Scientist: The target is a Hint domain-containing protein from Paenibacillaceae.

Target sequence: MKTDEGEKNIEDIEVGDKVLAKDENNPDGELAYKEVTALYRNKRDDIIKLHVGEQIIETTNNHPFWVEGNGWVFADELQVGDKLQKADGSNLTIDKVEFLKLDESVTVYNFTVADFHTYYVTDIGIWVHNTNCTVKYKVLM

Starting minibinder: MEITMHVRRLGEYAVYAFTIDGRQYVGYRERGSTEPYEARLLSEVERDADYDPEILAAARALLAQ

Modelled complex:
Amino acid sequence: MKTDEGEKNIEDIEVGDKVLAKDENNPDGELAYKEVTALYRNKRDDIIKLHVGEQIIETTNNHPFWVEGNGWVFADELQVGDKLQKADGSNLTIDKVEFLKLDESVTVYNFTVADFHTYYVTDIGIWVHNTNCTVKYKVLM
Amino acid sequence: MEITMHVRRLGEYAVYAFTIDGRQYVGYRERGSTEPYEARLLSEVERDADYDPEILAAARALLAQ
Repeated sequence: MKTDEGEKNIEDIEVGDKVLAKDENNPDGELAYKEVTALYRNKRDDIIKLHVGEQIIETTNNHPFWVEGNGWVFADELQVGDKLQKADGSNLTIDKVEFLKLDESVTVYNFTVADFHTYYVTDIGIWVHNTNCTVKYKVLM
Repeated sequence: MEITMHVRRLGEYAVYAFTIDGRQYVGYRERGSTEPYEARLLSEVERDADYDPEILAAARALLAQ
């Protein structure tokens, strides 16, 4: 993740760090560094894997992503062909969505970001919202 | 377990389709809902005269990809 003091791994972000963000209401707005005011680390065994270009994002079902032409969209409502926004203003297209049910839980990360309520994930920055809601579904398998 | 999840937004709904061990499942819910949705066998849904035909068509298109 990009901070005002350089790049940090998502697991190393702390309260008080300033992360690259953009106003949740302004997809064409200016980038700025905004303070992380809360951290959330959870164990999950139900992961969505998003294939976007050469990147793979592992996320949870209700983590919002900005989709060009569609606004904020929960990860479990993303479809192949959706265009995600990068920090440099260009887009990446989702080419595959996978659901993973893991034998062992993994740690997932989220943050509260002051003022803007958004941040960028991965090395090249995919724009996400800091809302964290759980969506459940019944699987008849 | 790892499955390919096919998703399409259809108006106010999200439509889901996937295949496990050769069995095809479909489901839907209102977008933005936190409620679980029910995944049903495609063969059951195809025999259900009360199932929304637009949702069924979207689910079948997803499985044909």

Colleague: All structures and outcomes here are computed predictions, so real binding may differ.

Scientist: The first trial puts lysine in place of the binder's Gly32 and leucine in place of Ala39. True or false: predicted binding changes very little.

Colleague: False; it deteriorates. Both sit in binder loops. The Gly32 backbone hydrogen-bonds to target Glu77, while Ala39 has no consistent contact. The variant can't be placed reliably on the target, and neither substitution can be singled out. The starting design remains the parent, the best so far.

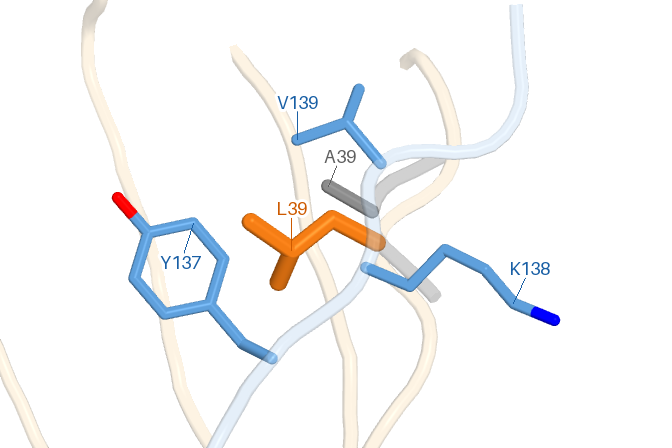
Leucine in place of Ala39 near target Tyr137, Lys138 and Val139, with the old side chain gray, the new one orange and target residues blue. In every panel, a dashed line is a polar contact in that particular model; the text counts only contacts that most of the models share.

Scientist: How's binding affected by tyrosine in place of Arg9, with lysine in place of Arg29?

Colleague: Negatively, in the prediction. Arg9, on the binder's second strand, forms a salt bridge with target Asp82 and hydrogen bonds with Glu77 and Gln79. Arg29, on its fourth strand, pairs with target Asp76. Tyrosine removes a charge and lysine shortens the reach, so either might be responsible, but the new contacts are uncertain.

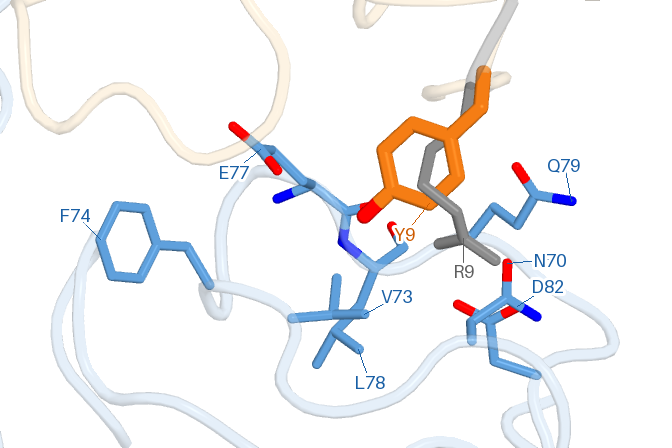
Tyrosine in place of Arg9, overlaid on the parent's pose near target Glu77, Gln79 and Asp82.

Scientist: Is binding preserved, improved or reduced with histidine in place of Arg9 alone?

Colleague: Reduced, as modelled, and no dependable bound arrangement emerges. Histidine is shorter and mostly neutral, so it probably can't reach both the target's Glu77 backbone and Asp82 as arginine does.

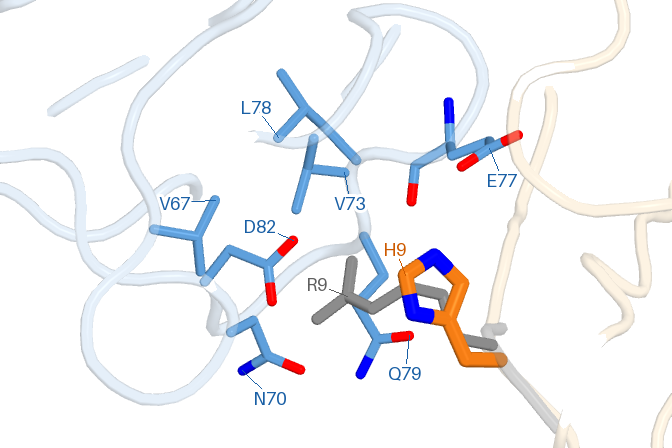
Histidine in place of Arg9, overlaid on the parent's pose near target Val73, Glu77 and Asp82.

Scientist: Assess whether histidine in place of Met5, with phenylalanine in place of Ala14, damages binding.

Colleague: It does; predicted binding suffers. Met5, just past the binder's first strand, pairs its backbone with target Val97 and rests against Phe99. Ala14, on the binder's third strand, only grazes target Glu77. Poorer hydrophobic packing or crowding by the phenyl ring could be the cause, though the variant's placement is too doubtful to tell.

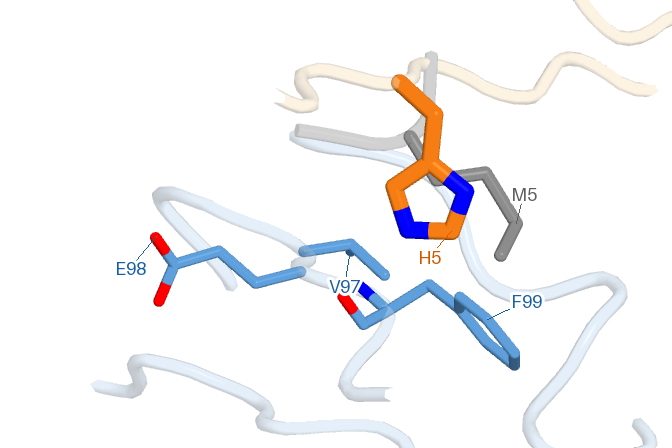
Histidine in place of Met5, overlaid on the parent's pose near target Val97, Glu98 and Phe99.

Scientist: What's the verdict on arginine in place of Glu2?

Colleague: Favorable: stronger predicted binding, and this becomes the parent. On the first strand, either residue lies against target Glu98 and Leu100. Glutamate forms a salt bridge with target Lys49 but sits near the negative Glu98. Arginine relieves that repulsion, yet loses the bridge and brings its positive charge near Lys49. With that trade, the contacts don't clearly explain the gain.

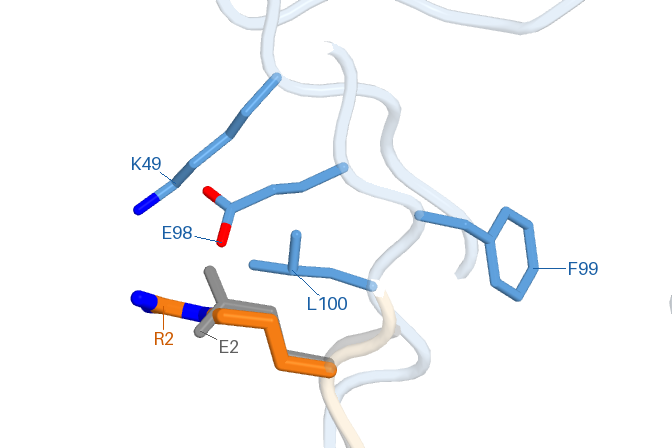
Arginine in place of Glu2, beside target Lys49, Glu98 and Leu100.

Scientist: True or false: asparagine in place of Gly32 makes little difference to the parent's binding.

Colleague: False; predicted binding deteriorates sharply, with no trustworthy pose. Glycine allows backbone shapes that other residues find costly, and the loop may need one to reach target Glu77. That would also fit the earlier variant with lysine here.

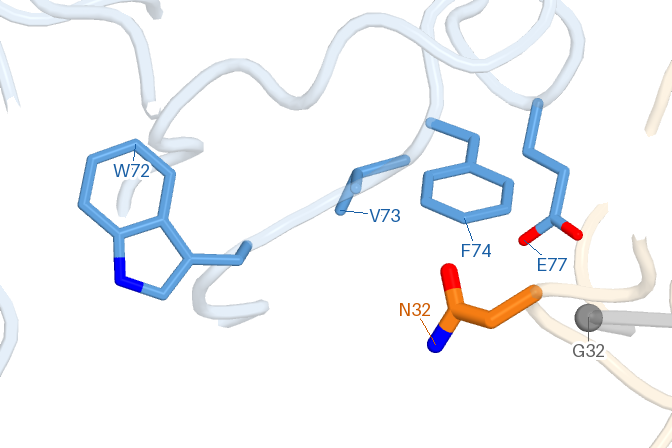
Asparagine in place of Gly32, near target Trp72, Val73, Phe74 and Glu77.

Scientist: How's binding affected by glutamate in place of Arg29?

Colleague: Very negatively, by prediction. In this parent, Arg29 forms salt bridges with target Asp76 and Glu77. The new geometry is unresolved, but a carboxylate facing that acidic loop would presumably turn attraction into repulsion.

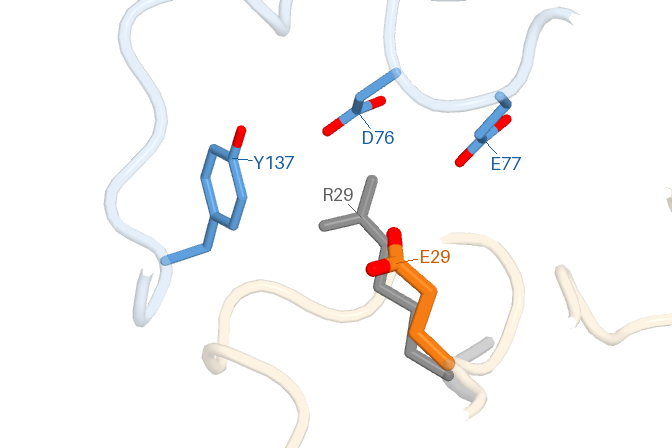
Glutamate in place of Arg29, overlaid on the parent's pose near target Asp76 and Glu77.

Scientist: With tyrosine in place of Arg29, is binding preserved, improved or reduced?

Colleague: Greatly reduced in the model, again without a reliable placement. A neutral ring can't replace the salt bridges to target Asp76 and Glu77. Avoiding repulsion seems insufficient here, which suggests that the positive charge itself matters.

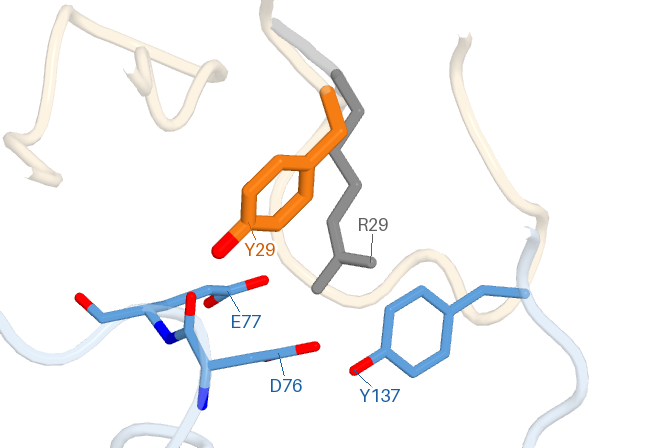
Tyrosine in place of Arg29, overlaid on the parent's pose near target Asp76, Glu77 and Tyr137.

Scientist: Does glutamate in place of Pro36 damage binding?

Colleague: It does; predicted binding suffers badly. This loop proline has no persistent contact with the target, and the variant's position is uncertain, so contacts offer no explanation. Proline restricts the backbone and may hold the loop in a useful shape.

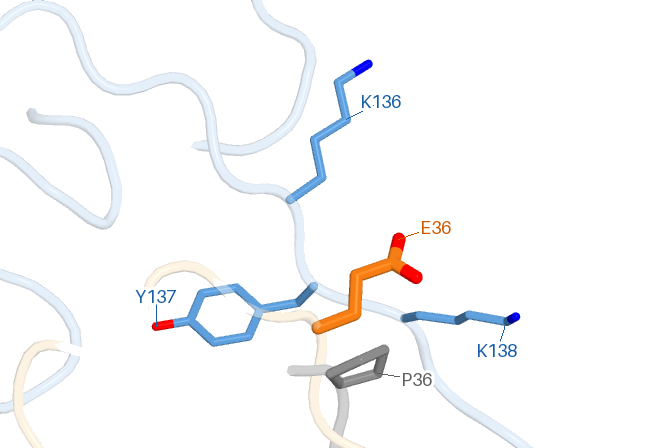
Glutamate in place of Pro36, near target Lys136, Tyr137 and Lys138.

Scientist: What's the verdict on tryptophan in place of Tyr37?

Colleague: Favorable: much stronger predicted binding, making this the new parent. The loop tyrosine has no regular partner, whereas tryptophan brushes Tyr137, Lys138 and Val139 near the target's C-terminus. The larger ring may help settle the loop beside that segment, but such light contact hardly accounts for so large a gain.

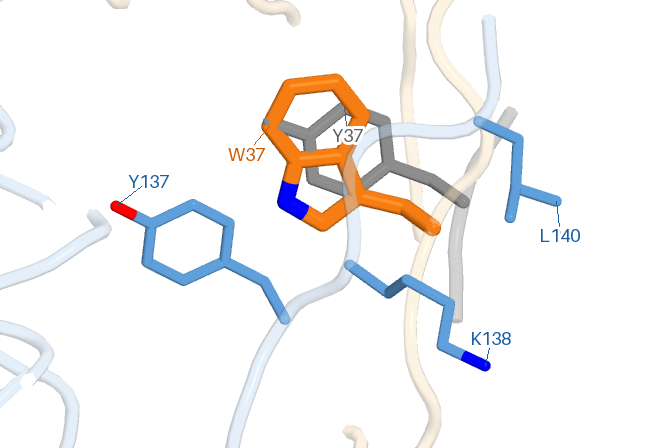
Tryptophan in place of Tyr37, near target Tyr137, Lys138 and Leu140.

Scientist: True or false: putting glutamate back in place of Arg2 changes binding very little.

Colleague: True, as predicted. The salt bridge to target Lys49 returns, along with the repulsion from Glu98, and packing against Glu98 and Leu100 persists. Arginine's earlier advantage isn't evident with Trp37 in the binder, so it seems to depend on context. The parent keeps Arg2.

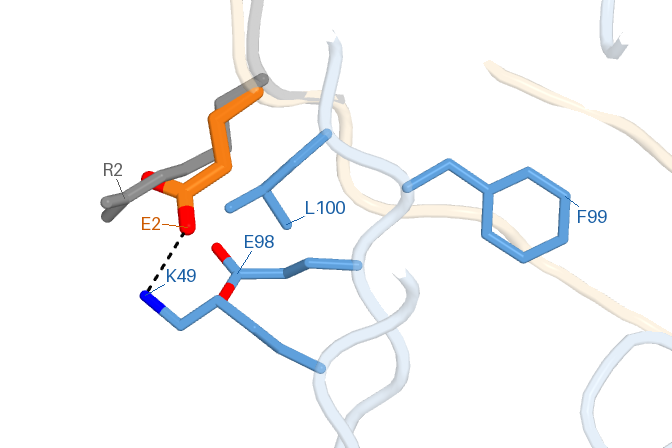
Glutamate in place of Arg2, beside target Lys49, Glu98 and Leu100.

Scientist: How's binding affected by tyrosine in place of Met1 and valine in place of Ile3?

Colleague: Negatively, the model says. Both first-strand positions keep their backbone hydrogen bonds, to target Lys101 and Phe99 respectively. Tyrosine adds packing against Lys101, while the smaller valine loses isoleucine's packing against Phe99. That loss may outweigh the addition, but this trial doesn't separate them.

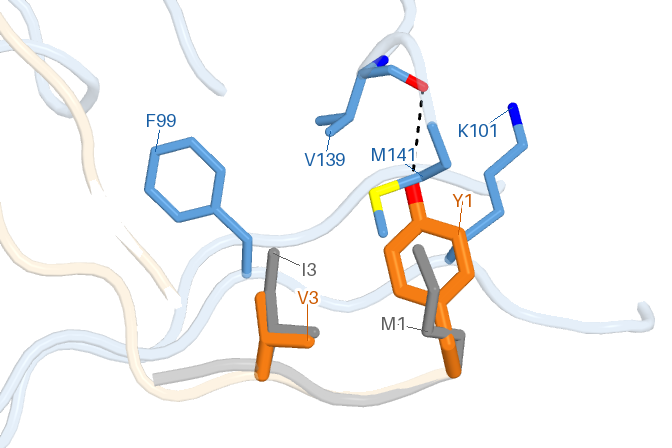
Tyrosine in place of Met1 and valine in place of Ile3, near target Phe99 and Lys101.

Scientist: Is binding preserved, improved or reduced with tryptophan in place of Met5?

Colleague: Predicted binding is greatly reduced. Tryptophan keeps the backbone bond to target Val97 and extends its packing from Phe99 to Val97 and Glu98, while binder Met1 gains contact with target Lys101. However, binder Thr4 loses target Lys96, and binder Val7 loses target Leu78 and Gln79. The bulky ring seems to gain its contacts at the expense of its neighbors' fit.

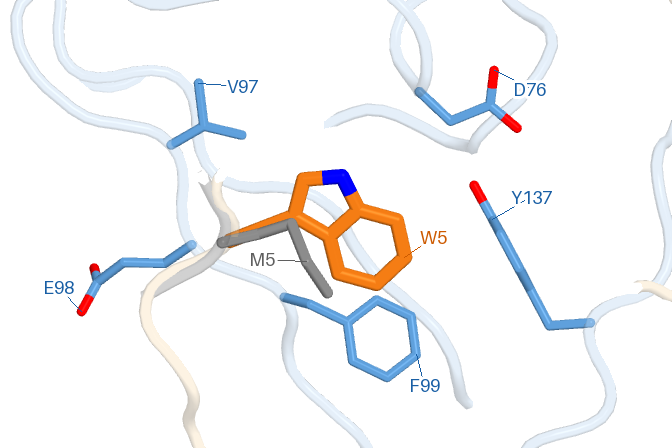
Tryptophan in place of Met5, near target Val97, Glu98 and Phe99.

Scientist: Assess whether aspartate in place of Thr4 damages binding.

Colleague: It does; modelled binding suffers severely. Thr4 leans against target Lys96, but aspartate finds no lasting partner despite its complementary charge. Binder Met5 also loses its backbone bond to target Val97, binder Val7 leaves target Leu78, and binder Arg2 is no longer near target Lys49. Threonine favors strands far more than aspartate does, so the strand pairing probably loosens.

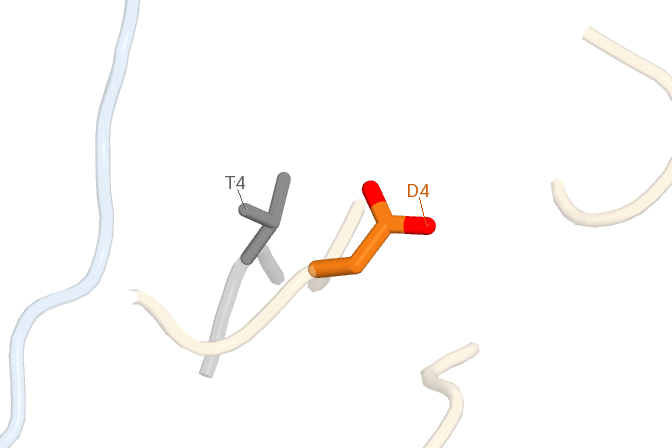
Aspartate in place of Thr4, with the parent overlaid on the new pose.

Scientist: What's the verdict on arginine in place of Glu38?

Colleague: Unfavorable: weaker expected binding. The loop glutamate lies against target Leu140, and arginine holds no steady contact. Binder Ala14 gains packing with target Glu77, but binder Val7 loses target Leu78 and Gln79. This suggests that a loop substitution can shift how the strands sit.

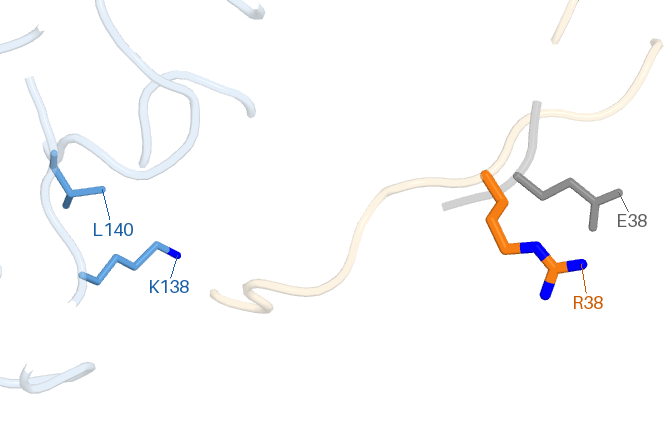
Arginine in place of Glu38, near target Lys138 and Leu140.

Scientist: True or false: glutamates in place of both Pro36 and Trp37 change binding very little.

Colleague: False; computed binding falls steeply, and the binder's location becomes unclear. In this parent, Pro36 rests against target Lys138 while Trp37 skims the same segment. Losing both rings plausibly unsettles the loop, but glutamate at 36 is already costly alone in an earlier parent, so the share due to position 37 is unknown.

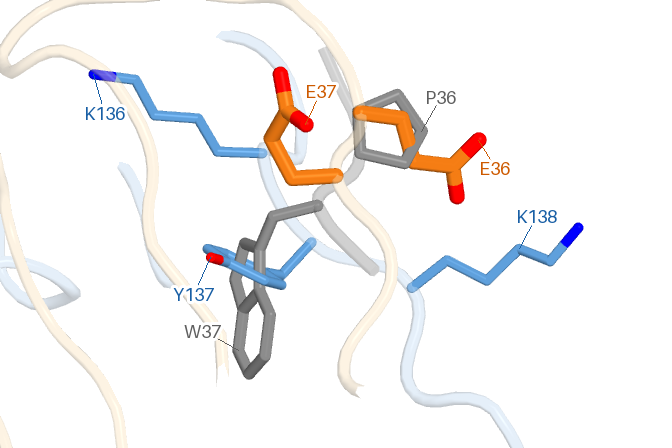
Glutamates in place of Pro36 and Trp37, near target Lys136, Tyr137 and Lys138.

Scientist: How's binding affected by tyrosine in place of Arg31?

Colleague: Very negatively, according to the prediction. This loop arginine lies along target Glu77 and forms a salt bridge with it. Tyrosine might offer packing but lacks the charge, which is the likely problem, although there's no convincing complex to inspect.

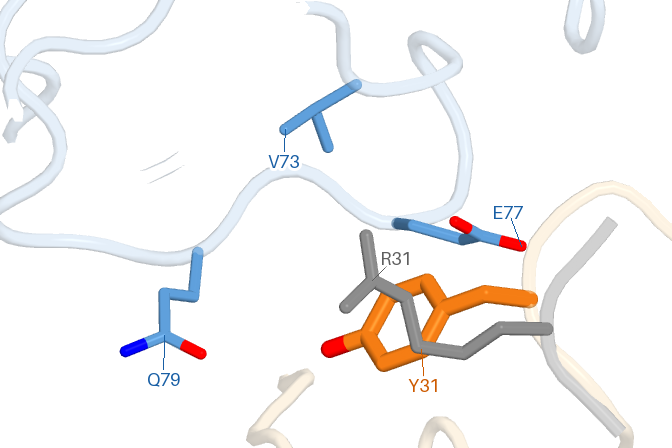
Tyrosine in place of Arg31, overlaid on the parent's pose near target Val73, Glu77 and Gln79.

Scientist: Is binding preserved, improved or reduced with aspartate in place of Tyr16?

Colleague: Sharply reduced, as computed. From the third strand, Tyr16 hydrogen-bonds to the backbone of target Asp76. The variant's contacts can't be established, but aspartate is probably too short for that bond and brings negative charge toward an acidic loop.

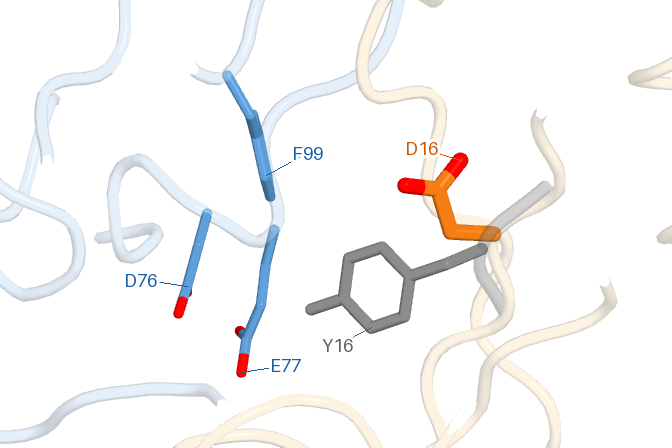
Aspartate in place of Tyr16, overlaid on the parent's pose near target Asp76, Glu77 and Phe99.

Scientist: Does lysine in place of Arg8, with isoleucine in place of Thr34, damage binding?

Colleague: It doesn't; predicted binding improves, and both are kept. On the second strand, lysine just grazes target Gln79, as arginine does. In the loop, threonine's packing against target Val135 gives way to isoleucine's faint contact with target Asn62. These small changes don't explain the gain, and neither substitution can take the credit alone.

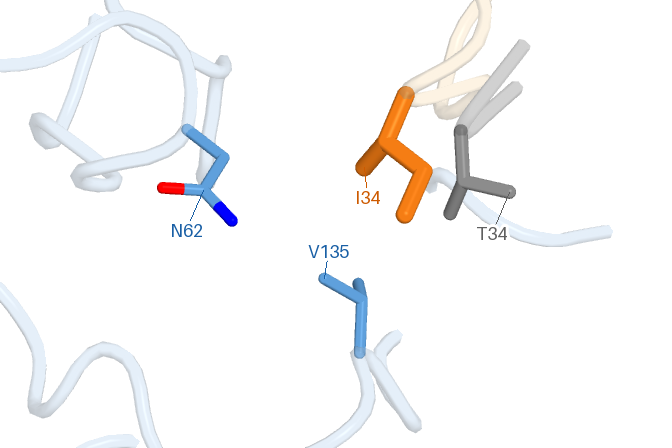
Isoleucine in place of Thr34, near target Asn62 and Val135.

Scientist: Which design is best overall?

Colleague: That one, which is predicted to bind far better than the start, with a confidently modelled interface. It carries arginine in place of Glu2, lysine in place of Arg8, isoleucine in place of Thr34 and tryptophan in place of Tyr37.

Final sequence: MRITMHVKRLGEYAVYAFTIDGRQYVGYRERGSIEPWEARLLSEVERDADYDPEILAAARALLAQ

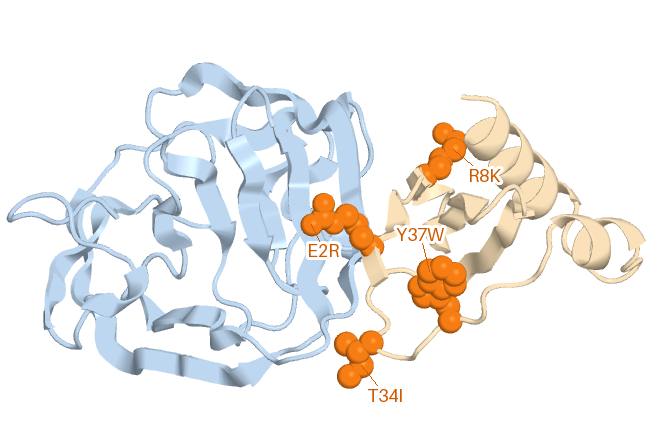
The final complex, with the target pale blue, the binder pale orange and the side chains that differ from the start as orange spheres.

Scientist: So what does this target want from a binder?

Colleague: The predictions favor backbone pairing of binder positions 1, 3 and 5 with target Lys101, Phe99 and Val97. That stretch does best with a strand-forming threonine at 4 and a flexible, hydrophobic methionine at 5, keeping Met1 and Ile3. Position 2 can take arginine or glutamate.

They also favor long, positive side chains facing the target's acids: binder Arg9 at Asp82, Arg29 at Asp76 and Glu77, and Arg31 at Glu77. Around those, binder Val7 supplies packing, while Tyr16 and Gly32 supply hydrogen bonds. Toward the target's C-terminus, the preferred binder loop has Pro36, a large aromatic Trp37 and Glu38. Binder Lys8 and Ile34 are favored as a pair.

The predictions argue against replacing the arginines at 9, 29 and 31, putting acids at 4, 16 or 36, adding a bulky ring at 5, or giving position 32 a side chain.